# Shaping a nanobody against a di-iron repair protein

Our target was the iron-sulfur cluster repair di-iron protein from an unclassified Thalassospira, or possibly one domain of it. The site was a mostly helical surface bordered by loops, and the binder was a nanobody.

The target sequence: MCADAQTVPVASDFLNRRVGELAASIPGATRVFRRHRINFCCAGERELIQAIEKRGLDAQVIVDELVALENVDDALPVAADTPTLITFILNRYHDTHRAELQELVLLARKVERVHANDENCPIGLSAILEELLIDLNDHMIKEETVLFPVMLNADAMVMGPIAQMRFEHENHGEYIHRLEAVTSHLSLPGGACNSWRALYDGVAKLIEDLVAHIYIENRVLFPRFER

The starting nanobody: QVQLQESGGGLVQAGGSLRLSCAASGRTSSISISGWFRQAPGKEREFVAAISWSGGSTNYADSVKGRFTISRDNAKNTVYLQMNSLKPEDTAVYYCAAFAEESGLIWRDYWGQGTQVTVSS

Predicted complex (target, then binder):
Amino acid sequence: MCADAQTVPVASDFLNRRVGELAASIPGATRVFRRHRINFCCAGERELIQAIEKRGLDAQVIVDELVALENVDDALPVAADTPTLITFILNRYHDTHRAELQELVLLARKVERVHANDENCPIGLSAILEELLIDLNDHMIKEETVLFPVMLNADAMVMGPIAQMRFEHENHGEYIHRLEAVTSHLSLPGGACNSWRALYDGVAKLIEDLVAHIYIENRVLFPRFER
Amino acid sequence: QVQLQESGGGLVQAGGSLRLSCAASGRTSSISISGWFRQAPGKEREFVAAISWSGGSTNYADSVKGRFTISRDNAKNTVYLQMNSLKPEDTAVYYCAAFAEESGLIWRDYWGQGTQVTVSS
Repeated sequence: MCADAQTVPVASDFLNRRVGELAASIPGATRVFRRHRINFCCAGERELIQAIEKRGLDAQVIVDELVALENVDDALPVAADTPTLITFILNRYHDTHRAELQELVLLARKVERVHANDENCPIGLSAILEELLIDLNDHMIKEETVLFPVMLNADAMVMGPIAQMRFEHENHGEYIHRLEAVTSHLSLPGGACNSWRALYDGVAKLIEDLVAHIYIENRVLFPRFER
Repeated sequence: QVQLQESGGGLVQAGGSLRLSCAASGRTSSISISGWFRQAPGKEREFVAAISWSGGSTNYADSVKGRFTISRDNAKNTVYLQMNSLKPEDTAVYYCAAFAEESGLIWRDYWGQGTQVTVSS
């Protein structure tokens, strides 16, 4: 009981935590990092203070923005046993990605068609989302049908499949970069319509979820089997 | 069968560099992924780095990213781990591994005997 409340990190320790861990564990952190052009995807192992210094940013501004989030640090079930962790990944990420990506592709096509003449139109966004939908679904199917069952029934060799999934996660990180680039870091133009706002809100959520999904597999689940 | 032989370990001062090599012999054509793992005294083995044979994709443990580089010489069937900016925490036995995808979704793991790396402060 009291131990759960005692395990919440002190919010003022953000500067010494790694950007990638913060991005995965604090809802909304990726939006803060995007706003300040802090790379949370491919270079997320840098401590926050180092990333701030590299960018010449005001540390207090960044910390204040992170503190203002609902402060749900370590919402990820990093201490859960393997069956519980796999169930969480399937429900929170795999099922969610499938549902949301299908809708985002359609919404992106609509926004691109309707706003084709707007200089800020994210031309190519739907194509990137379609590629991601196909690649991510193929990836998740391999985890669902081969890797996770073997992990749950464990005398099989899993290190080769894990290494392959780690390579595919790097590719998913590249999709995040492409999504950020085509949308100018999800910058809505002034007076953007509700569909355009909903699209960018949905893509922002997808990016946040992908960061956390990759993190929990790479940093929590897979290490249990690489020993 | 695949046989793996590590070399290049030794004693080095903190801040120094070492290059580990892993030569593969035998039926090497089935190897899909090569990697390095390490085990420090009293600790569990941990992943260090991996490289794909196709396309050369690489992946690193967070603790070594930016300091270690994995590479492969396909002609020599040899995988390298360049370790720069070494720290006492990097002291471990380093194991080379090769992962072969056999028919279907069946994988085989091959391991070297390990090479000691000691980083003194």

All the structures came from modelling, and their effects on binding were predicted rather than measured. I'll number residues sequentially along each chain, not by an antibody scheme. Each mutant was built on the best design so far, the baseline, and compared with it.

## 1. Ile51Pro

Let's begin in the binder's CDR2, where Ile51 only grazed target Phe167. The predicted affinity for Ile51Pro was severely compromised, and no convincing complex emerged. With so little contact to lose, the likelier cause was structural: proline restricts the backbone and removes its amide hydrogen.

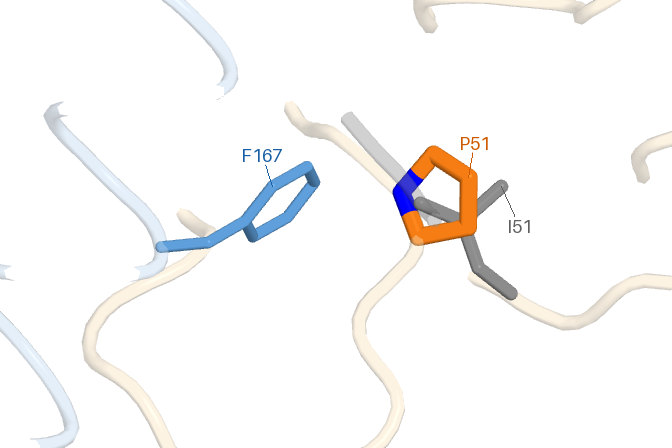
Ile51Pro laid onto the baseline's pose, with the old side chain in gray, the new one in orange and target Phe167 in blue. Each close-up shows one of several predicted models, with close polar atoms joined by dashes; some don't hold up in repeat predictions, and the text doesn't count them.

## 2. Ser57Trp

Binder Ser57, also in CDR2, rested against target Phe167. With Ser57Trp, binding was expected to be far poorer, so serine stayed. The mutant could not be placed reliably, perhaps because a broad, rigid indole did not fit there.

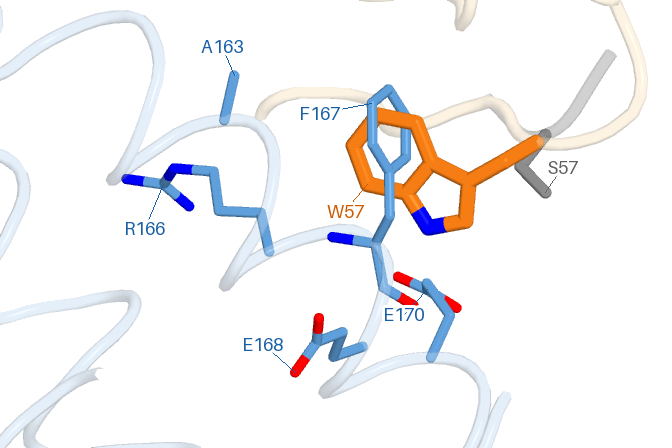
Ser57Trp laid onto the baseline's pose, near target Arg166, Phe167 and Glu170.

## 3. Asp109Glu

In the binder's CDR3, Asp109 just brushed target Met157, Met159 and Gly160. Under Asp109Glu, the modelled interface became stronger, and this mutant became the baseline.

Glu109 packed against both methionines and hydrogen-bonded to the backbone of Met159. The extra methylene probably gave the same charged group the reach it needed.

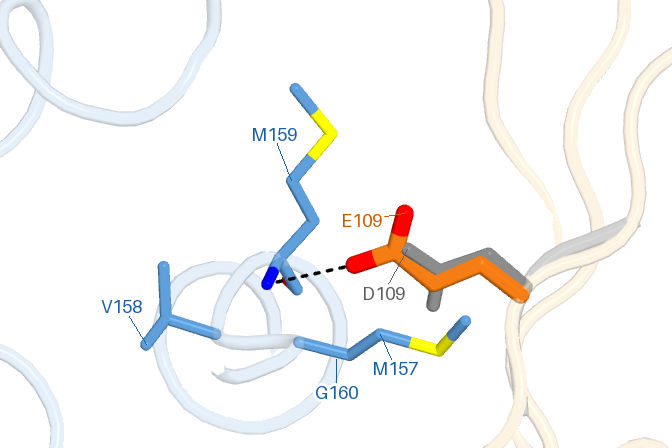
Asp109Glu beside target Met157, Val158, Met159 and Gly160.

## 4. Trp107Gln

Binder Trp107, in CDR3, lay across target Gly160 and Pro161. Trp107Gln was a predicted regression from the baseline and was dropped.

Gln107 made no lasting contact, and binder Phe37 and Arg45 lost their hold on target Glu226 and Arg227, respectively. Gains elsewhere, including a salt bridge from binder Lys65 to target Glu45, did not compensate. The glycine-proline surface seemed to prefer a flat ring to a flexible polar chain.

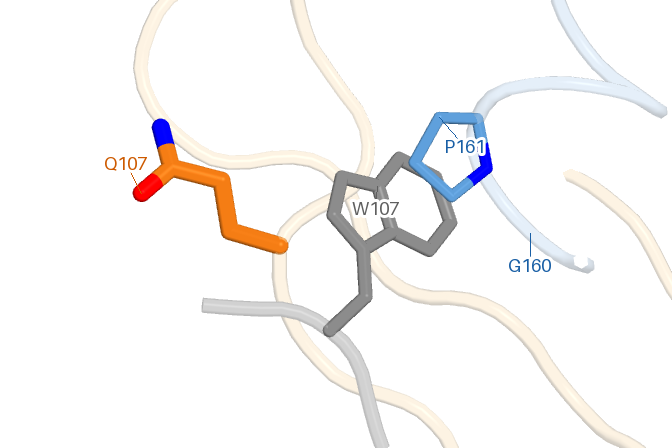
Trp107Gln with target Gly160 and Pro161.

## 5. Ile33Met + Ser52Gly + Phe99Tyr

This mutant changed all three binder CDRs. Ile33 in CDR1 had touched target Ala163, Gln164 and Phe167; Ser52 in CDR2 had touched Phe167; and Phe99 in CDR3 had touched Met159, Gly160 and Ala163.

My read on the prediction was a large loss in affinity. No trustworthy bound arrangement remained, and I couldn't assign the loss to any one mutation. None was kept.

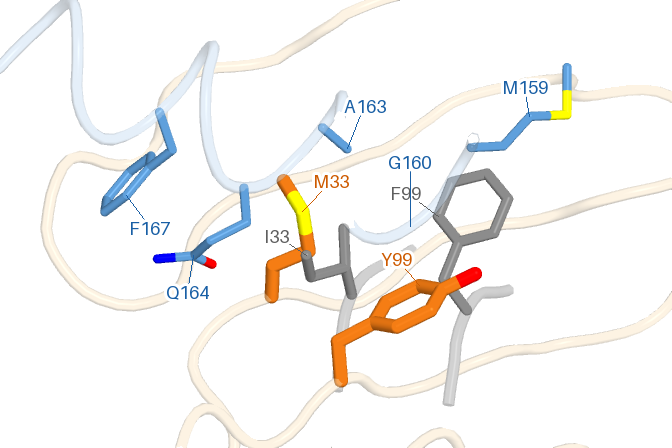
Ile33Met + Phe99Tyr near target Met159, Gly160, Ala163, Gln164 and Phe167.

## 6. Ser52Asn

Here binder Ser52, lying against target Phe167, changed alone. When Ser52Asn was introduced, computed binding was essentially unchanged, and the baseline stood. Asn52 kept the same contact, suggesting that either small polar residue could serve.

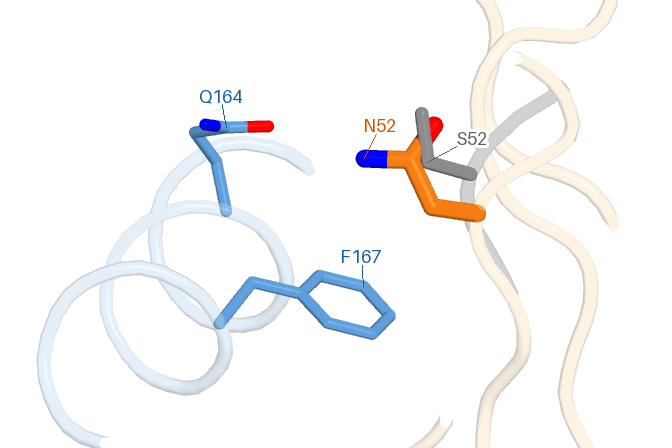
Ser52Asn beside target Gln164 and Phe167.

## 7. Trp107Tyr

Binder Trp107 still covered target Gly160 and Pro161. The predicted affinity for Trp107Tyr was improved, and it joined Asp109Glu in the baseline.

Tyr107 preserved that packing. Binder Leu105 gained contacts with target Lys142, Pro161 and Gln164, while binder Phe99 left target Ala163. A smaller ring may have kept the aromatic face that glutamine lacked while letting the loop settle closer.

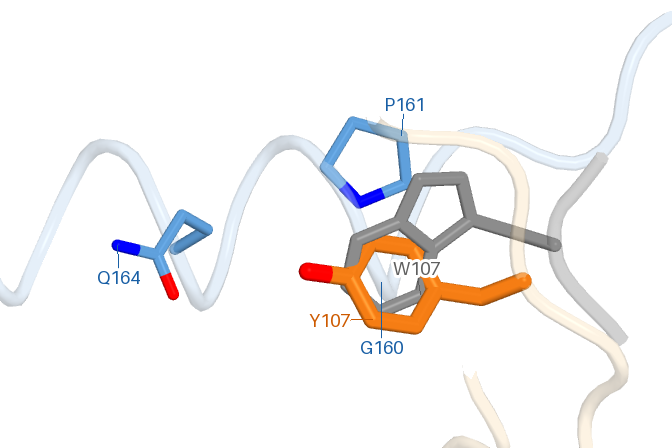
Trp107Tyr with target Gly160, Pro161 and Gln164.

## 8. Phe99Leu

Binder Phe99 now sat against target Met159 and Gly160. With Phe99Leu, binding was predicted to be much poorer, so phenylalanine stayed. There was no credible complex to inspect, but leucine is also hydrophobic, so the ring's size or flatness probably mattered.

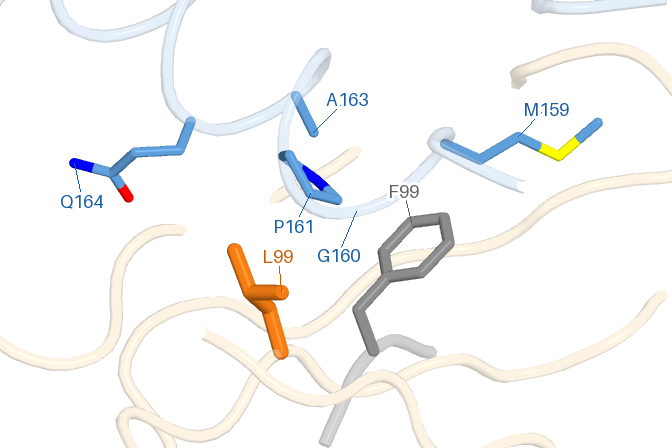
Phe99Leu near target Met159, Gly160 and Ala163.

## 9. Ile33Phe

Back in CDR1, binder Ile33 packed against target Ala163, Gln164 and Phe167. Under Ile33Phe, the computed interface became far weaker, and the mutation was discarded.

Phe33 traded Gln164 for target Gly160. Binder Glu109 lost its hydrogen bond to the target's Met159 backbone, and target Glu45 gained a salt bridge with binder Lys65 but also a like-charged neighbour in binder Asp62. I suspect the larger side chain pushed the nanobody out of register.

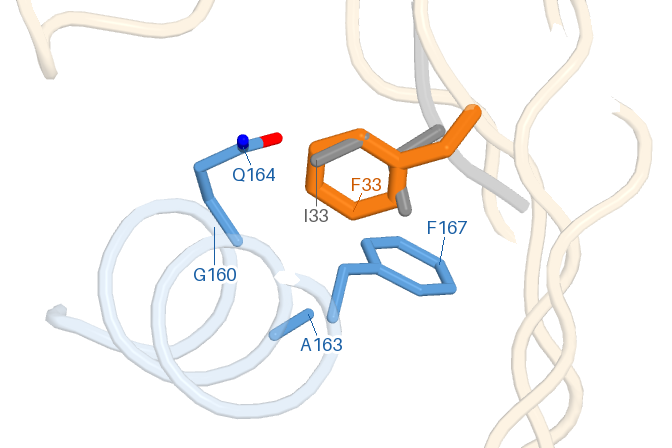
Ile33Phe among target Gly160, Ala163, Gln164 and Phe167.

## 10. Leu105Tyr

Binder Leu105, in CDR3, touched target Lys142, Val146, Pro161, Gln164 and Met165. Leu105Tyr brought no real predicted change from the baseline and was not kept. Of those partners, Tyr105 retained only Lys142 and Val146, so the contacts alone did not explain the tie.

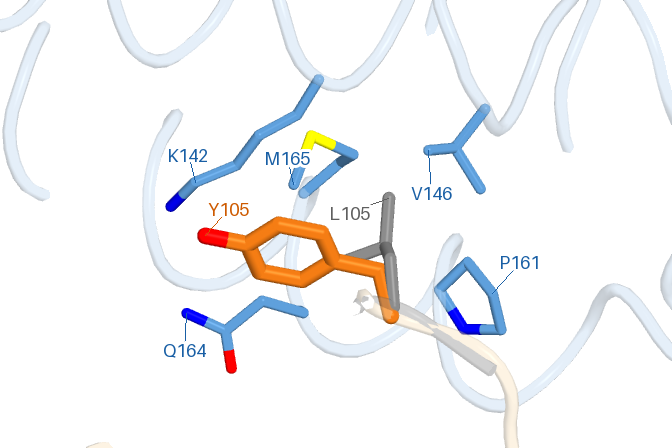
Leu105Tyr with target Lys142, Val146, Pro161, Gln164 and Met165.

## 11. Glu109Ser

Binder Glu109 leaned on target Met157 and Met159, hydrogen-bonding to the latter's backbone. I read the computed result for Glu109Ser as a steep drop in affinity, and glutamate stayed.

No dependable complex formed in the model. Serine was probably too short, and because aspartate had been tolerated with little contact, losing the carboxylate may also have mattered.

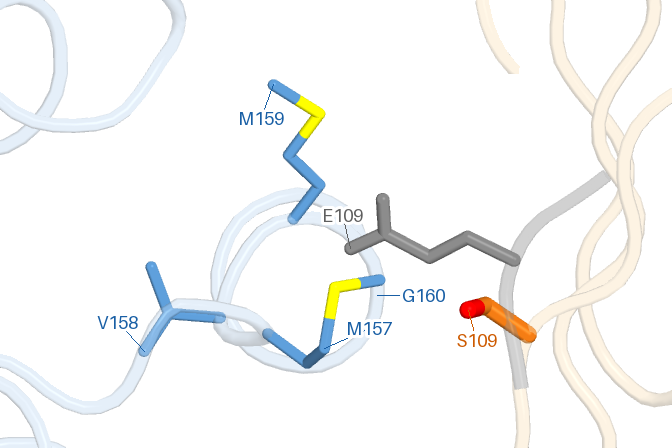
Glu109Ser beside target Met157, Val158, Met159 and Gly160.

## 12. Ser52Asn + Trp53Ser + Gly55Ser

In the binder's CDR2, Ser52 touched target Phe167, while Trp53 and Gly55 had no regular partner on the target. When these mutations were introduced together, predicted binding stayed about the same, as did the baseline. Asn52 still met Phe167 and neither new serine engaged the target, which probably explained the tolerance.

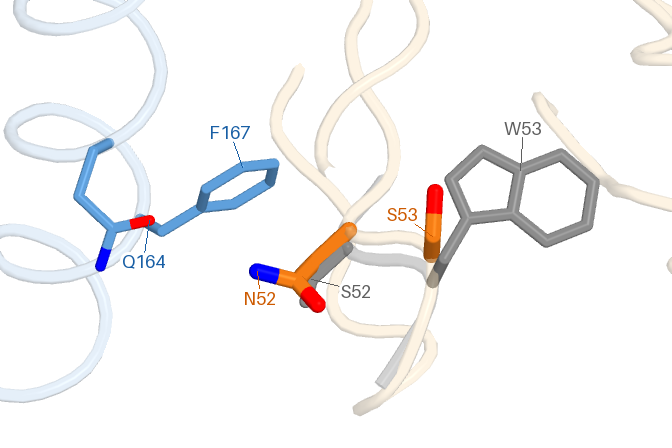
Ser52Asn + Trp53Ser with target Gln164 and Phe167.

## 13. Ile33Ala

Binder Ile33, you'll recall, spanned target Ala163, Gln164 and Phe167. The modelled affinity for Ile33Ala was compromised, so isoleucine remained.

Ala33 reached only Phe167, and binder Asn59 lost its packing against that ring. Alanine apparently underfilled a space that phenylalanine had crowded at greater cost.

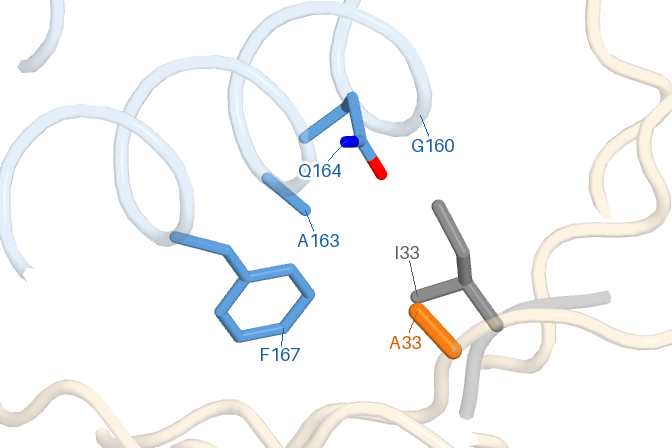
Ile33Ala near target Ala163, Gln164 and Phe167.

## 14. Ile33Asn + Ile51Met + Tyr107Met

Binder Ile33 held those same contacts, binder Ile51 skimmed target Phe167, and binder Tyr107 covered target Gly160 and Pro161. With all three mutated, binding was expected to be far poorer, and the mutant was set aside.

Its placement on the target was uncertain. Lost hydrophobic and aromatic packing was a plausible cause, though the individual effects could not be separated.

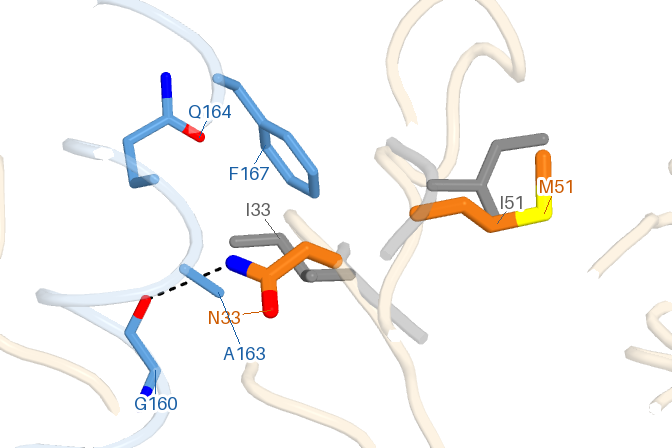
Ile33Asn + Ile51Met near target Ala163, Gln164 and Phe167.

## 15. Ser57Arg

Binder Ser57 flanked target Phe167. Under Ser57Arg, the predicted interface became neither stronger nor weaker, and serine was retained. Arg57 kept the contact, and its flexible chain could presumably bend away where tryptophan's ring could not.

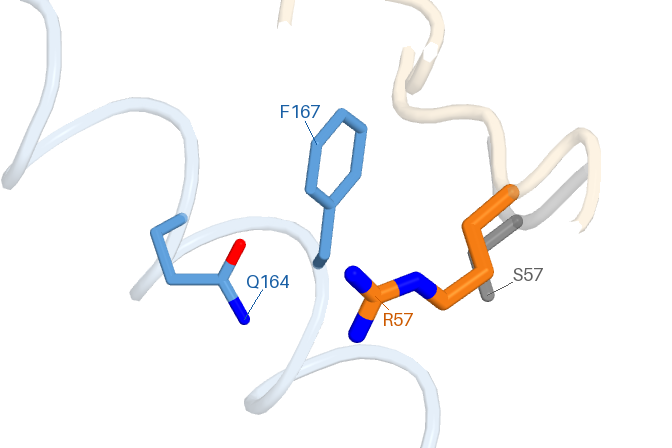
Ser57Arg beside target Gln164 and Phe167.

## 16. Trp53Ser + Ser103Gly + Leu105Phe

The binder's Trp53 in CDR2 and Ser103 in CDR3 had no persistent target contacts, whereas its Leu105 met target Lys142, Val146, Pro161, Gln164 and Met165. The combination was a predicted improvement on the baseline and was carried forward.

Phe105 kept all of leucine's partners, unlike tyrosine, while Ser53 and Gly103 stayed unengaged. The ring may have filled the patch better, or glycine may have relaxed the loop, but no mutant isolated either effect.

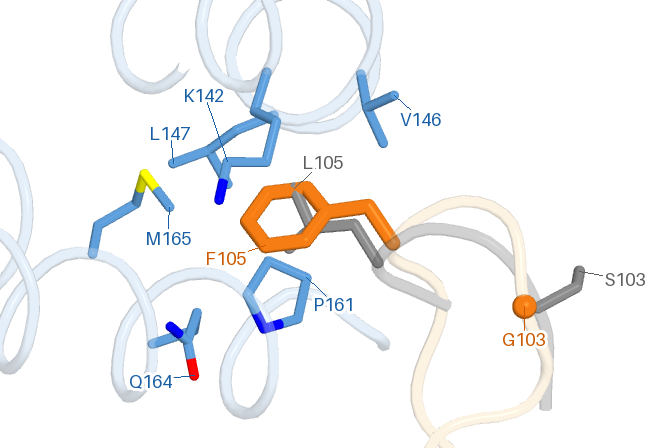
Ser103Gly + Leu105Phe with target Lys142, Val146, Pro161, Gln164 and Met165.

## What this target wants from a binder

The best design carried Trp53Ser + Ser103Gly + Leu105Phe + Trp107Tyr + Asp109Glu. It was predicted to bind far better than the starting nanobody, with moderate confidence in its modelled interface.

Its sequence: QVQLQESGGGLVQAGGSLRLSCAASGRTSSISISGWFRQAPGKEREFVAAISSSGGSTNYADSVKGRFTISRDNAKNTVYLQMNSLKPEDTAVYYCAAFAEEGGFIYREYWGQGTQVTVSS

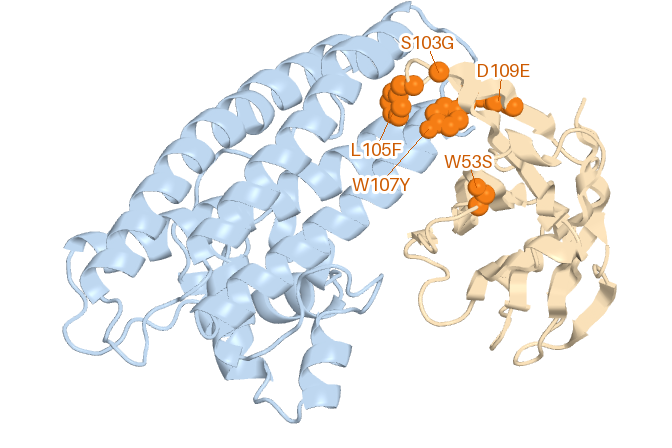
The whole final complex, with the target in pale blue, the binder in pale orange and the side chains that differ from the start as orange spheres.

So what should you take home? The predictions favored a CDR3 fitted closely around target Met157 through Pro161. That meant phenylalanine at binder position 99, an aromatic ring at 107, preferably tyrosine, and glutamate at 109 to reach the target backbone. Position 105 accepted leucine or an aromatic residue, with phenylalanine favored as part of a combination.

Around target Phe167, they favored the medium-sized hydrophobic isoleucine at binder position 33, and allowed serine or asparagine at 52 and serine or arginine at 57. Other binder contacts were never mutated, including Asn59 with target Glu170, framework Phe37 and Trp111 with target Met159, and salt bridges from Glu44 and Asp62 to target Arg227 and Arg219.

The binder changes to avoid, by these predictions, were proline at 51, tryptophan at 57, a much larger or smaller residue at 33, loss of the ring at 99 or 107, and a short, uncharged side chain at 109.